# Designing an antibody Fv against human cyclin-D3

Target, the cyclin N-terminal domain of G1/S-specific cyclin-D3: VLQSLLRLEERYVPRASYFQCVQREIKPHMRKMLAYWMLEVCEEQRCEEEVFPLAMNYLDRYLSCVPTRKAQLQLLGAVCMLLASKLRETTPLTIEKLCIYTDHAVSPRQLRDWEVLVLGKLKWDL

Starting binder: VH: QVQLVQSGAEVKKPGASVKVSCKAFGYDFLLYRIHWVRQAPGQGLEWVGWINIGFDYIRYAQKFQGRVTMTRDTSISTAYMELSRLRSDDTAVYYCARDHYRVRHVLDSWGQGTMVTVSS VL: DIQMTQSPSSVSASVGDRVTIACQASQYIGDDLNWYQQRPGKAPQLLIYKAKTLQSGVPSRFSGSGSGTDFTLTINSLQPEDFATYYCQQSLNIIVTFGGGTKLEIK

The two are predicted to dock like this:
């Protein structure tokens, strides 16, 4: 039981240094600006209070393992919110709303494709 | 406190280019979009476009597509708008403005404006 | 593109009057409408956002109403500093558009 809890903590605590080892393009200030945007989306859509922190957890777990281009950072944030919202809400965020909130920088096809990709990288452990 | 300070007035001939600067103070420049809005003498406000400082992507009004370039230098918290192939009807005051939101467009702080005069 | 139509284009009023300014969008924009005041020779200033919310520091004599396509800015008990041009602006899409403006002049 204790060993299982320690492994769970280790699995869900993102590596503090992914900016220094895994990521070449993603810098701390980019995470900050993405987090501000994600919080505003959650507030605008009146998401359940746990959606934003859960989406940030998914983001950090993905970034700890997968080198990511800055051009796809907002797409990743949108997907993380989609996954968190589907888990925690009876009426989740829609792909259409998320595309609108990215100023259409992200397409519905990209969101659908990356939903599967990100879920796979998180090893279906939501 | 939030402040946007623009470069000084410019006089240009038709066919030239102009680059207007907008230096931001009192907030985290990377977190907000900057809009450019112009106003010809005696006329209303006309949106030129915006730049997302942090994600570094841009939207231009269709009318200006191909003639306007918006850039930024995050090391000095400065946004730029360059308008090329100037014509006399480009004579206007050019404003920069900060967008308060990331999910809608609310221009909550404006620069003082830069007069650009295009004459032969 | 979403067209914004303001009316009237100008209005004359006296200090102390109540004035209303209308703004109509060519399609549904919900509450994505802002109002700006521009005094002669000055940059515009935000007055109201999300149709009805006063910006910090804006006097309570200003109010906004409406939703969807039809919006109104109301100024109760005009003051000398209120003689200016007023613009509405929609921001539902990535493309921003302004109304043509309403000039408020001293009678």
């Amino acid at each position: 039981v204790l060993q299982s809890l320690l492994r769970l903590e280790e699995r869900y605590v993102p590596r503090a240094s992914y900016f220094q080892c895994v990521q070449r393009e993603i810098k701390p200030h980019m995470r900050k600006m993405l987090a501000y945007w994600m919080l505003e989306v959650c507030e605008e859509q009146r998401c359940e209070e746990e959606v934003f922190p859960l989406a940030m957890n998914y983001l950090d777990r993905y970034l700890s393992c997968v080198p990511t281009r800055k051009a796809q950072l907002q797409l990743l944030g949108a997907v993380c919110m989609l996954l968190a919202s589907k888990l925690r809400e009876t009426t989740p965020l829609t792909i259409e709303k998320l595309c609108i909130y990215t100023d259409h920088a992200v397409s519905p096809r990209q969101l659908r494709d990356w939903e599967v990709l990100v879920l796979g990288k998180l090893k279906w452990d939501l | 406190q939030v402040q946007l300070v623009q470069s000084g007035a410019e006089v240009k001939k038709p066919g030239a280019s102009v680059k207007v600067s907008c230096k931001a103070f009192g907030y985290d420049f990377l977190l907000y979009r900057i809009h450019w809005v112009r106003q010809a003498p005696g006329q209303g406000l006309e949106w030129v476009g915006w730049i997302n400082i942090g994600f570094d992507y841009i939207r231009y009004a269709q009318k200006f597509q191909g003639r306007v370039t918006m850039t930024r230098d995050t090391s000095i918290s400065t946004a730029y708008m360059e308008l090329s192939r100037l014509r006399s009807d480009d004579t206007a005051v050019y404003y920069c403005a900060r967008d308060h939101y990331r999910v809608r467009h609310v221009l909550d702080s404006w620069g003082q404006g830069t007069m650009v005069t295009v004459s032969s | 593109d979403i067209q914004m139509t303001q009316s009237p284009s100008s209005v004359s009023a006296s200090v102390g009057d109540r004035v209303t300014i209308a703004c109509q969008a060519s399609q549904y924009i919900g509450d994505d409408l802002n109002w700006y005041q521009q005094r002669p020779g000055k940059a515009p200033q935000l007055l109201i956002y999300k149709a009805k919310t006063l910006q910090s520091g804006v006097p309570s004599r200003f109010s906004g109403s409406g939703s969807g396509t039809d919006f109104t800015l109301t100024i109760n008990s005009l003051q000398p500093e209120d003689f200016a041009t007023y613009y509405c602006q929609q921001s539902l899409n990535i493309i921003v558009t302004f109304g043509g403006g309403t000039k408020l002049e001293i009678k």

The site is mostly helical, with a hydrophobic patch (Met33, Leu34, Tyr36, Trp37), basic Lys32, acidic Glu40 and Glu44, and a loop bearing Asp103. Binder residues are marked HC (heavy chain) or LC (light chain) and numbered sequentially along each; unmarked residues are the target's.

All structures and binding changes here are computed predictions, not measurements. Each candidate modifies the template, the best design so far.

## Candidate 1

Problem: In which direction do HC p.Val103Pro, LC p.Ile94Val and LC p.Ile95Leu push binding?

Solution: Downward, by prediction, so the template stays. HC Val103 in CDR-H3 rests against Glu40, Val41, Glu44 and Tyr101; proline loses these contacts, perhaps by bending the loop. LC position 94 still meets Asp103, and LC position 95 remains without a partner.

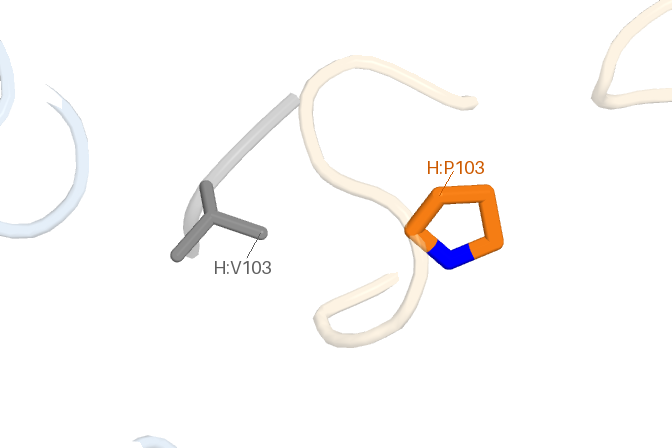
HC p.Val103Pro, with the old binder overlaid on the new pose, shows the old side chain gray and the new orange, with no target residue (blue elsewhere) near enough to draw. Dashes in these pictures mark polar contacts in a single prediction; some don't hold up in repeat predictions, and the text doesn't count them.

## Candidate 2

Problem: Would I regret ordering HC p.Leu30Gln, p.Arg59Gln and p.Tyr101Arg?

Solution: Probably; predicted binding worsens, and the template stays. HC Arg59 in CDR-H2 hydrogen-bonds to the Asp103 backbone, which the shorter glutamine apparently cannot reach. HC Gln30 still meets His29, while HC Arg101 only grazes the acidic patch.

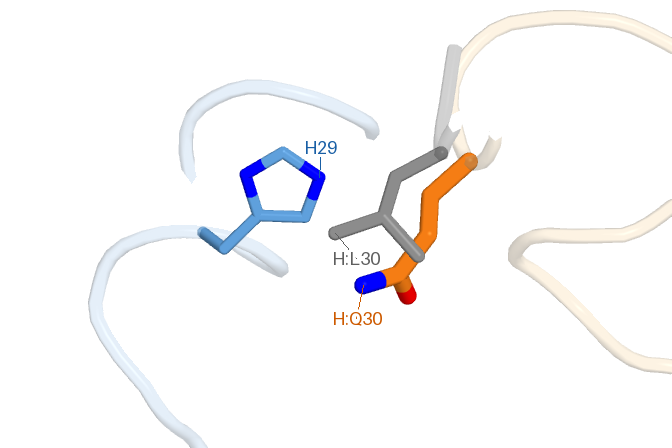
HC p.Leu30Gln is shown beside target His29.

## Candidate 3

Problem: Rank HC p.Asp28Thr, p.Leu31Tyr and p.Tyr101Phe against the template: which design binds more strongly?

Solution: The template is predicted stronger and stays. In CDR-H1, uncharged HC Thr28 forfeits the salt bridge to Lys32, and HC Tyr31 also loses touch with that lysine. HC Phe101 gains Glu44, but HC Arg102 leaves Tyr36 and Trp37.

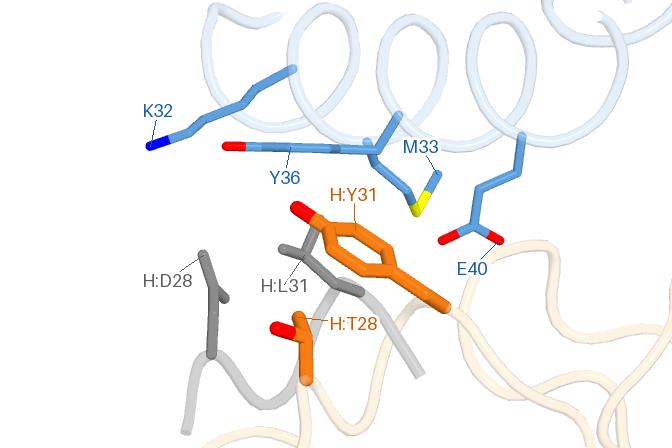
HC p.Leu31Tyr and p.Asp28Thr appear with target Lys32, Met33, Tyr36 and Glu40.

## Candidate 4

Problem: Are HC p.Leu31Ile, HC p.Val103Ala and LC p.Ile94Val together neutral for binding?

Solution: No, they are predicted to be strongly detrimental and are dropped. HC Ala103 makes a backbone hydrogen bond to Glu40 but seems too small to reproduce valine's packing. HC Ile31 loses Lys32, and HC Tyr57 loses its hydrogen bond to Gln74. LC Val94 still touches Asp103.

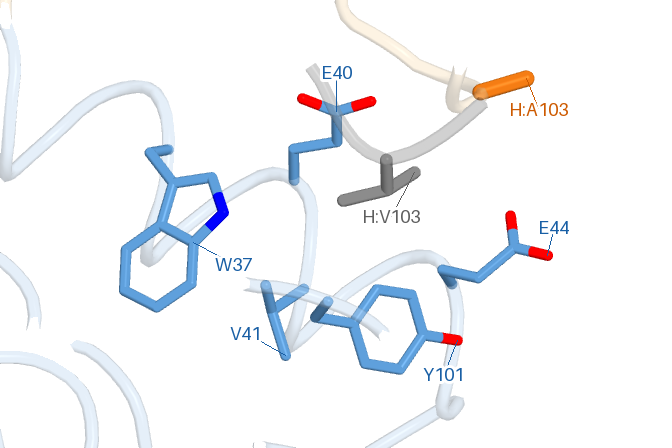
HC p.Val103Ala appears with target Glu40, Val41, Glu44 and Tyr101.

## Candidate 5

Problem: What verdict would you give HC p.Leu31Tyr, p.Tyr101Phe and p.His105Tyr?

Solution: Favourable; predicted binding rises slightly, and this becomes the template. In CDR-H3, HC Tyr105 hydrogen-bonds to Asp103, which histidine only brushed, and HC Phe101 settles against Trp37. HC Tyr31 keeps Met33 and Tyr36 but loses Lys32. Candidate 3 shares two of these replacements, so the difference lies in adding HC Tyr105, retaining HC Asp28, or both.

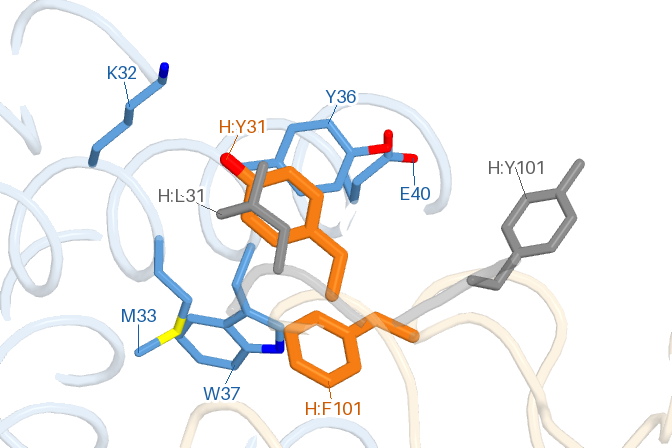
HC p.Leu31Tyr and p.Tyr101Phe appear with target Met33, Tyr36 and Trp37.

## Candidate 6

Problem: Would you expect HC p.Trp50Tyr, p.Phe101Leu and p.Arg102Ile to destabilise the complex?

Solution: Yes, the modelled complex is likely destabilised, and the template stays. HC Ile102 lies against Glu40 and Glu44 but lacks the charge for arginine's salt bridges. HC Leu101 hardly reaches Trp37. A new hydrogen bond from HC Tyr50 to Asp103 apparently fails to compensate.

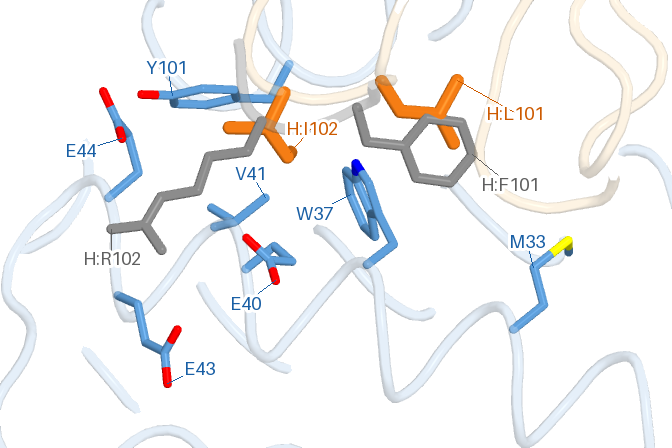
HC p.Arg102Ile and p.Phe101Leu are shown with target Trp37, Glu40 and Glu44.

## Candidate 7

Problem: Which way do HC p.Tyr31Phe, p.His100Gly and p.Val103Gln move binding?

Solution: Nowhere much; predicted binding stays put, as does the template. HC Phe31 holds Met33 and Tyr36 without a hydroxyl, while HC Gly100 gives up histidine's hold on Tyr36. HC Val103 has no stable contact in this template, so glutamine may have little to disrupt.

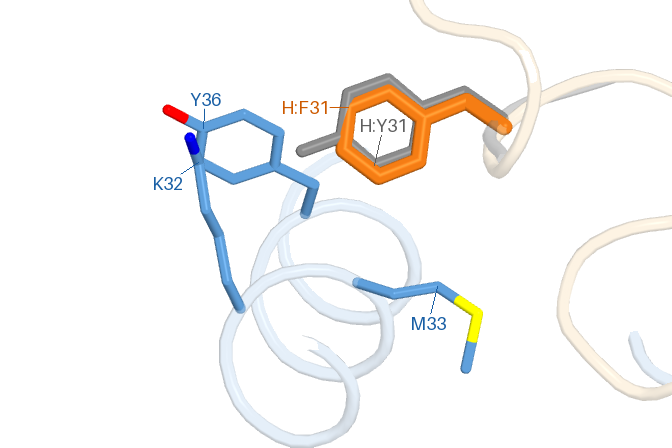
HC p.Tyr31Phe appears with target Lys32, Met33 and Tyr36.

## Candidate 8

Problem: Is HC p.His100Met with p.Phe101Lys and p.Arg102Gly an order I would regret?

Solution: Probably; predicted binding slips slightly, and the template stays. Glycine removes the HC Arg102 salt bridges, and HC Met100 loses Tyr36. HC Lys101 leaves Trp37 but meets Tyr36 and pairs with Glu40, so the relocated positive charge may soften the loss.

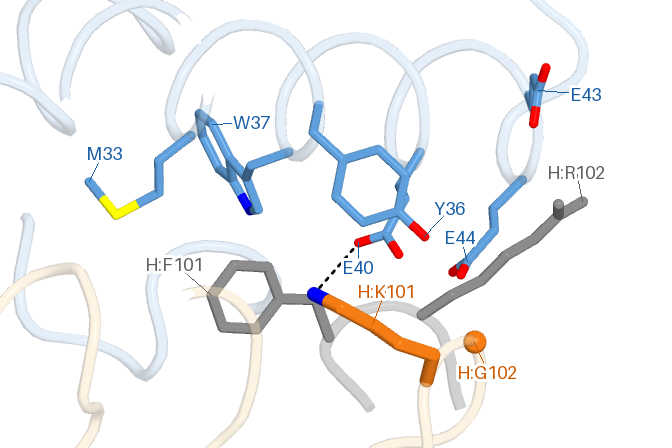
HC p.Arg102Gly and p.Phe101Lys appear with target Tyr36, Trp37, Glu40 and Glu44.

## Candidate 9

Problem: Which binds more strongly, the template or a candidate with HC p.Gly54Ile, p.Phe55Tyr and p.His100Trp?

Solution: The template, by a wide predicted margin, so it stays. Its HC Phe55 in CDR-H2 nestles among Met33, Leu34, Trp37 and Gln74, HC Gly54 skims Met33, and HC His100 bonds to Tyr36. Added bulk could crowd this region, but the candidate cannot be placed reliably, leaving the cause uncertain.

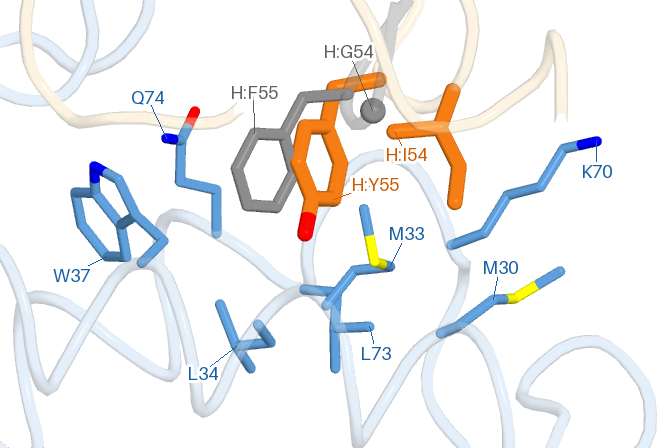
HC p.Phe55Tyr and p.Gly54Ile are shown with target Met33, Leu34, Trp37 and Gln74.

## Candidate 10

Problem: Is the combination of HC p.Tyr31Leu, p.His100Pro and p.Val106Ala neutral?

Solution: No, it is predicted to be beneficial and becomes the template. Restored HC Leu31 keeps Met33 and Tyr36, while HC Asp28 regains Lys32 and HC Leu30 regains His29. HC Pro100 gives up Tyr36, which HC Arg102 now covers, and HC position 106 still lacks a partner. The benefit may come indirectly, through loop shape.

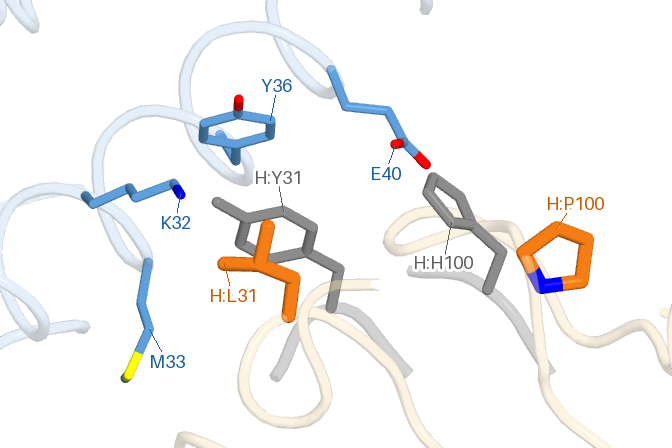
HC p.Tyr31Leu and p.His100Pro appear with target Lys32, Met33, Tyr36 and Glu40.

## Candidate 11

Problem: What is your verdict on HC p.Leu30Met, LC p.Asp32Glu and LC p.Lys52Ser?

Solution: Favourable; computed binding edges up, and all three enter the template. HC Met30 keeps His29 but loses Met33, LC Glu32 brings a like charge near Glu44, and LC position 52 has no lasting contact before or after. These contacts do not explain the gain.

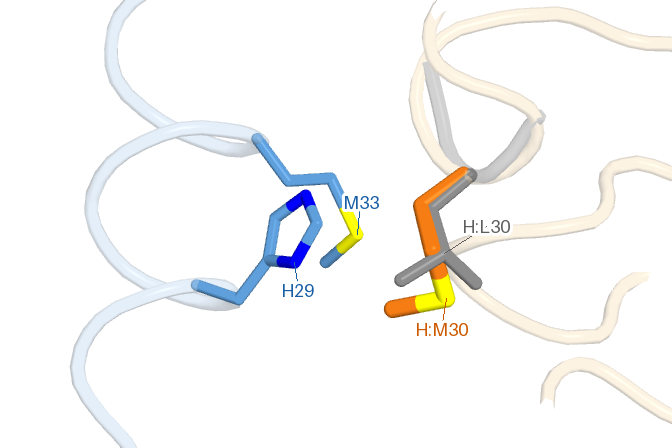
HC p.Leu30Met is shown with target His29 and Met33.

## Candidate 12

Problem: Should HC p.Phe101Tyr, HC p.Val103Pro and LC p.Ile94Val destabilise the complex?

Solution: Yes, severe destabilisation is predicted, and the template stays. HC Pro103 preserves valine's packing but loses the backbone hydrogen bond to Glu40, plausibly because proline has no amide hydrogen. The HC Asp28 salt bridge also disappears, although HC Tyr101 gains Met33 and Trp37 and LC Val94 keeps Asp103.

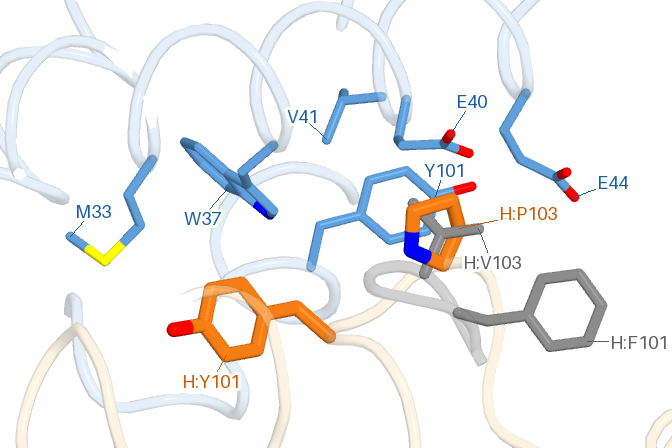
HC p.Val103Pro and p.Phe101Tyr appear with target Met33, Trp37, Glu40 and Val41.

## Candidate 13

Problem: In which direction do HC p.Tyr57Asn, p.Phe101Arg and p.Val103Thr push binding?

Solution: Downward, as modelled, so the template stays. The shorter HC Asn57 keeps Ala105 but loses Gln74. HC Thr103, similar in shape to valine but polar, holds none of its contacts. HC Arg101 gains Trp37 and a salt bridge to Glu40, apparently too little in return.

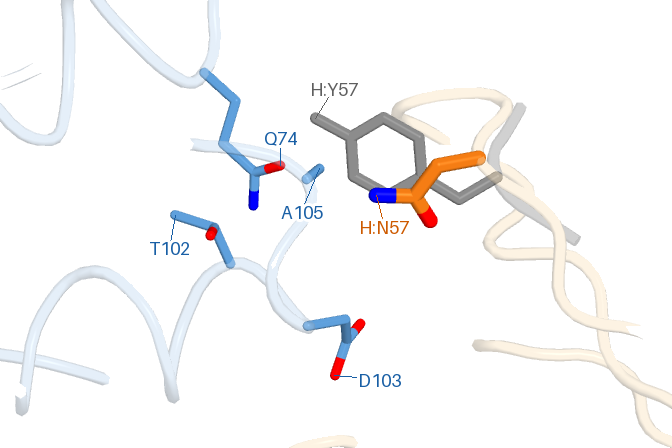
HC p.Tyr57Asn is shown with target Gln74, Thr102, Asp103 and Ala105.

## Candidate 14

Problem: Would I regret ordering HC p.Asp28Asn, p.Met30Leu and p.Leu31Phe?

Solution: Probably; predicted binding is far worse, and the template stays. Neutral HC Asn28 loses both the Lys32 salt bridge and the His29 hydrogen bond. HC Leu30 only skims His29 and HC Phe31 leaves Lys32, suggesting that CDR-H1 loosens its grip.

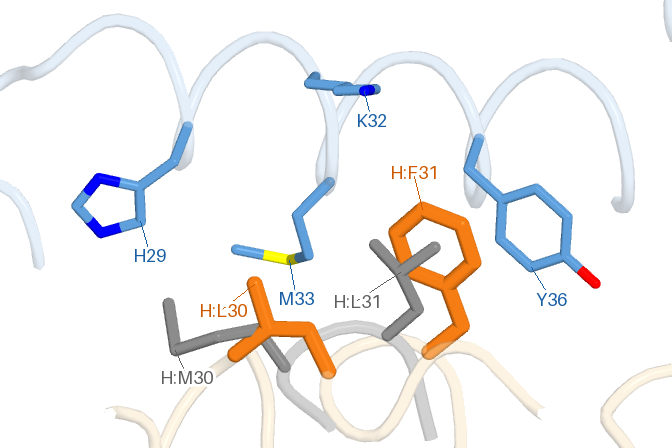
HC p.Leu31Phe and p.Met30Leu appear with target His29, Lys32, Met33 and Tyr36.

## The resulting design

Candidate 11 is best overall, with far better predicted binding than the start. It carries HC p.Leu30Met, p.His100Pro, p.Tyr101Phe, p.His105Tyr and p.Val106Ala, plus LC p.Asp32Glu and p.Lys52Ser.

Final binder: VH: QVQLVQSGAEVKKPGASVKVSCKAFGYDFMLYRIHWVRQAPGQGLEWVGWINIGFDYIRYAQKFQGRVTMTRDTSISTAYMELSRLRSDDTAVYYCARDPFRVRYALDSWGQGTMVTVSS VL: DIQMTQSPSSVSASVGDRVTIACQASQYIGDELNWYQQRPGKAPQLLIYKASTLQSGVPSRFSGSGSGTDFTLTINSLQPEDFATYYCQQSLNIIVTFGGGTKLEIK

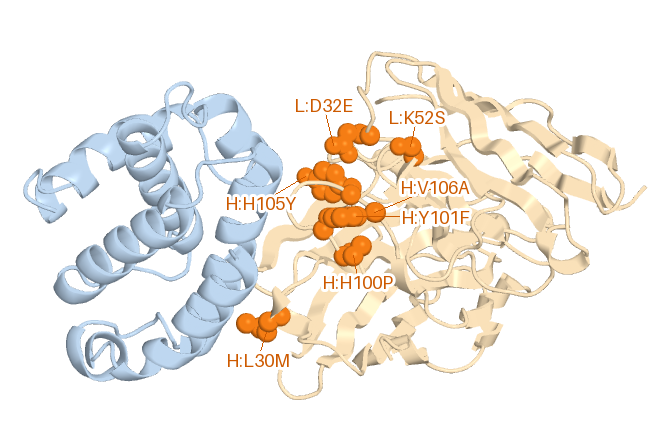
The whole final complex shows the target pale blue, the binder pale orange and side chains differing from the start as orange spheres.

## What this target wants

Replacements come in groups, so individual preferences are inferred. In CDR-H1, the predictions favour acidic HC Asp28 opposite Lys32 and aliphatic HC Leu31 against Met33 and Tyr36. In CDR-H2, they favour aromatic HC Phe55 on the hydrophobic patch and HC Tyr57 reaching Gln74.

Around Glu40 and Glu44, they favour positive HC Arg102 and HC Arg104 flanking nonpolar HC Val103. Target Asp103 is served by a salt bridge from HC Arg33, hydrogen bonds from HC Asn52 and HC Tyr105, and packing from HC Trp50 and LC Ile94.

The predictions disfavour combinations that neutralise HC Asp28 or HC Arg102, shorten HC Tyr57, HC Arg59 or LC Ile94, enlarge HC Gly54 and HC Phe55, or replace HC Val103 where it engages the target.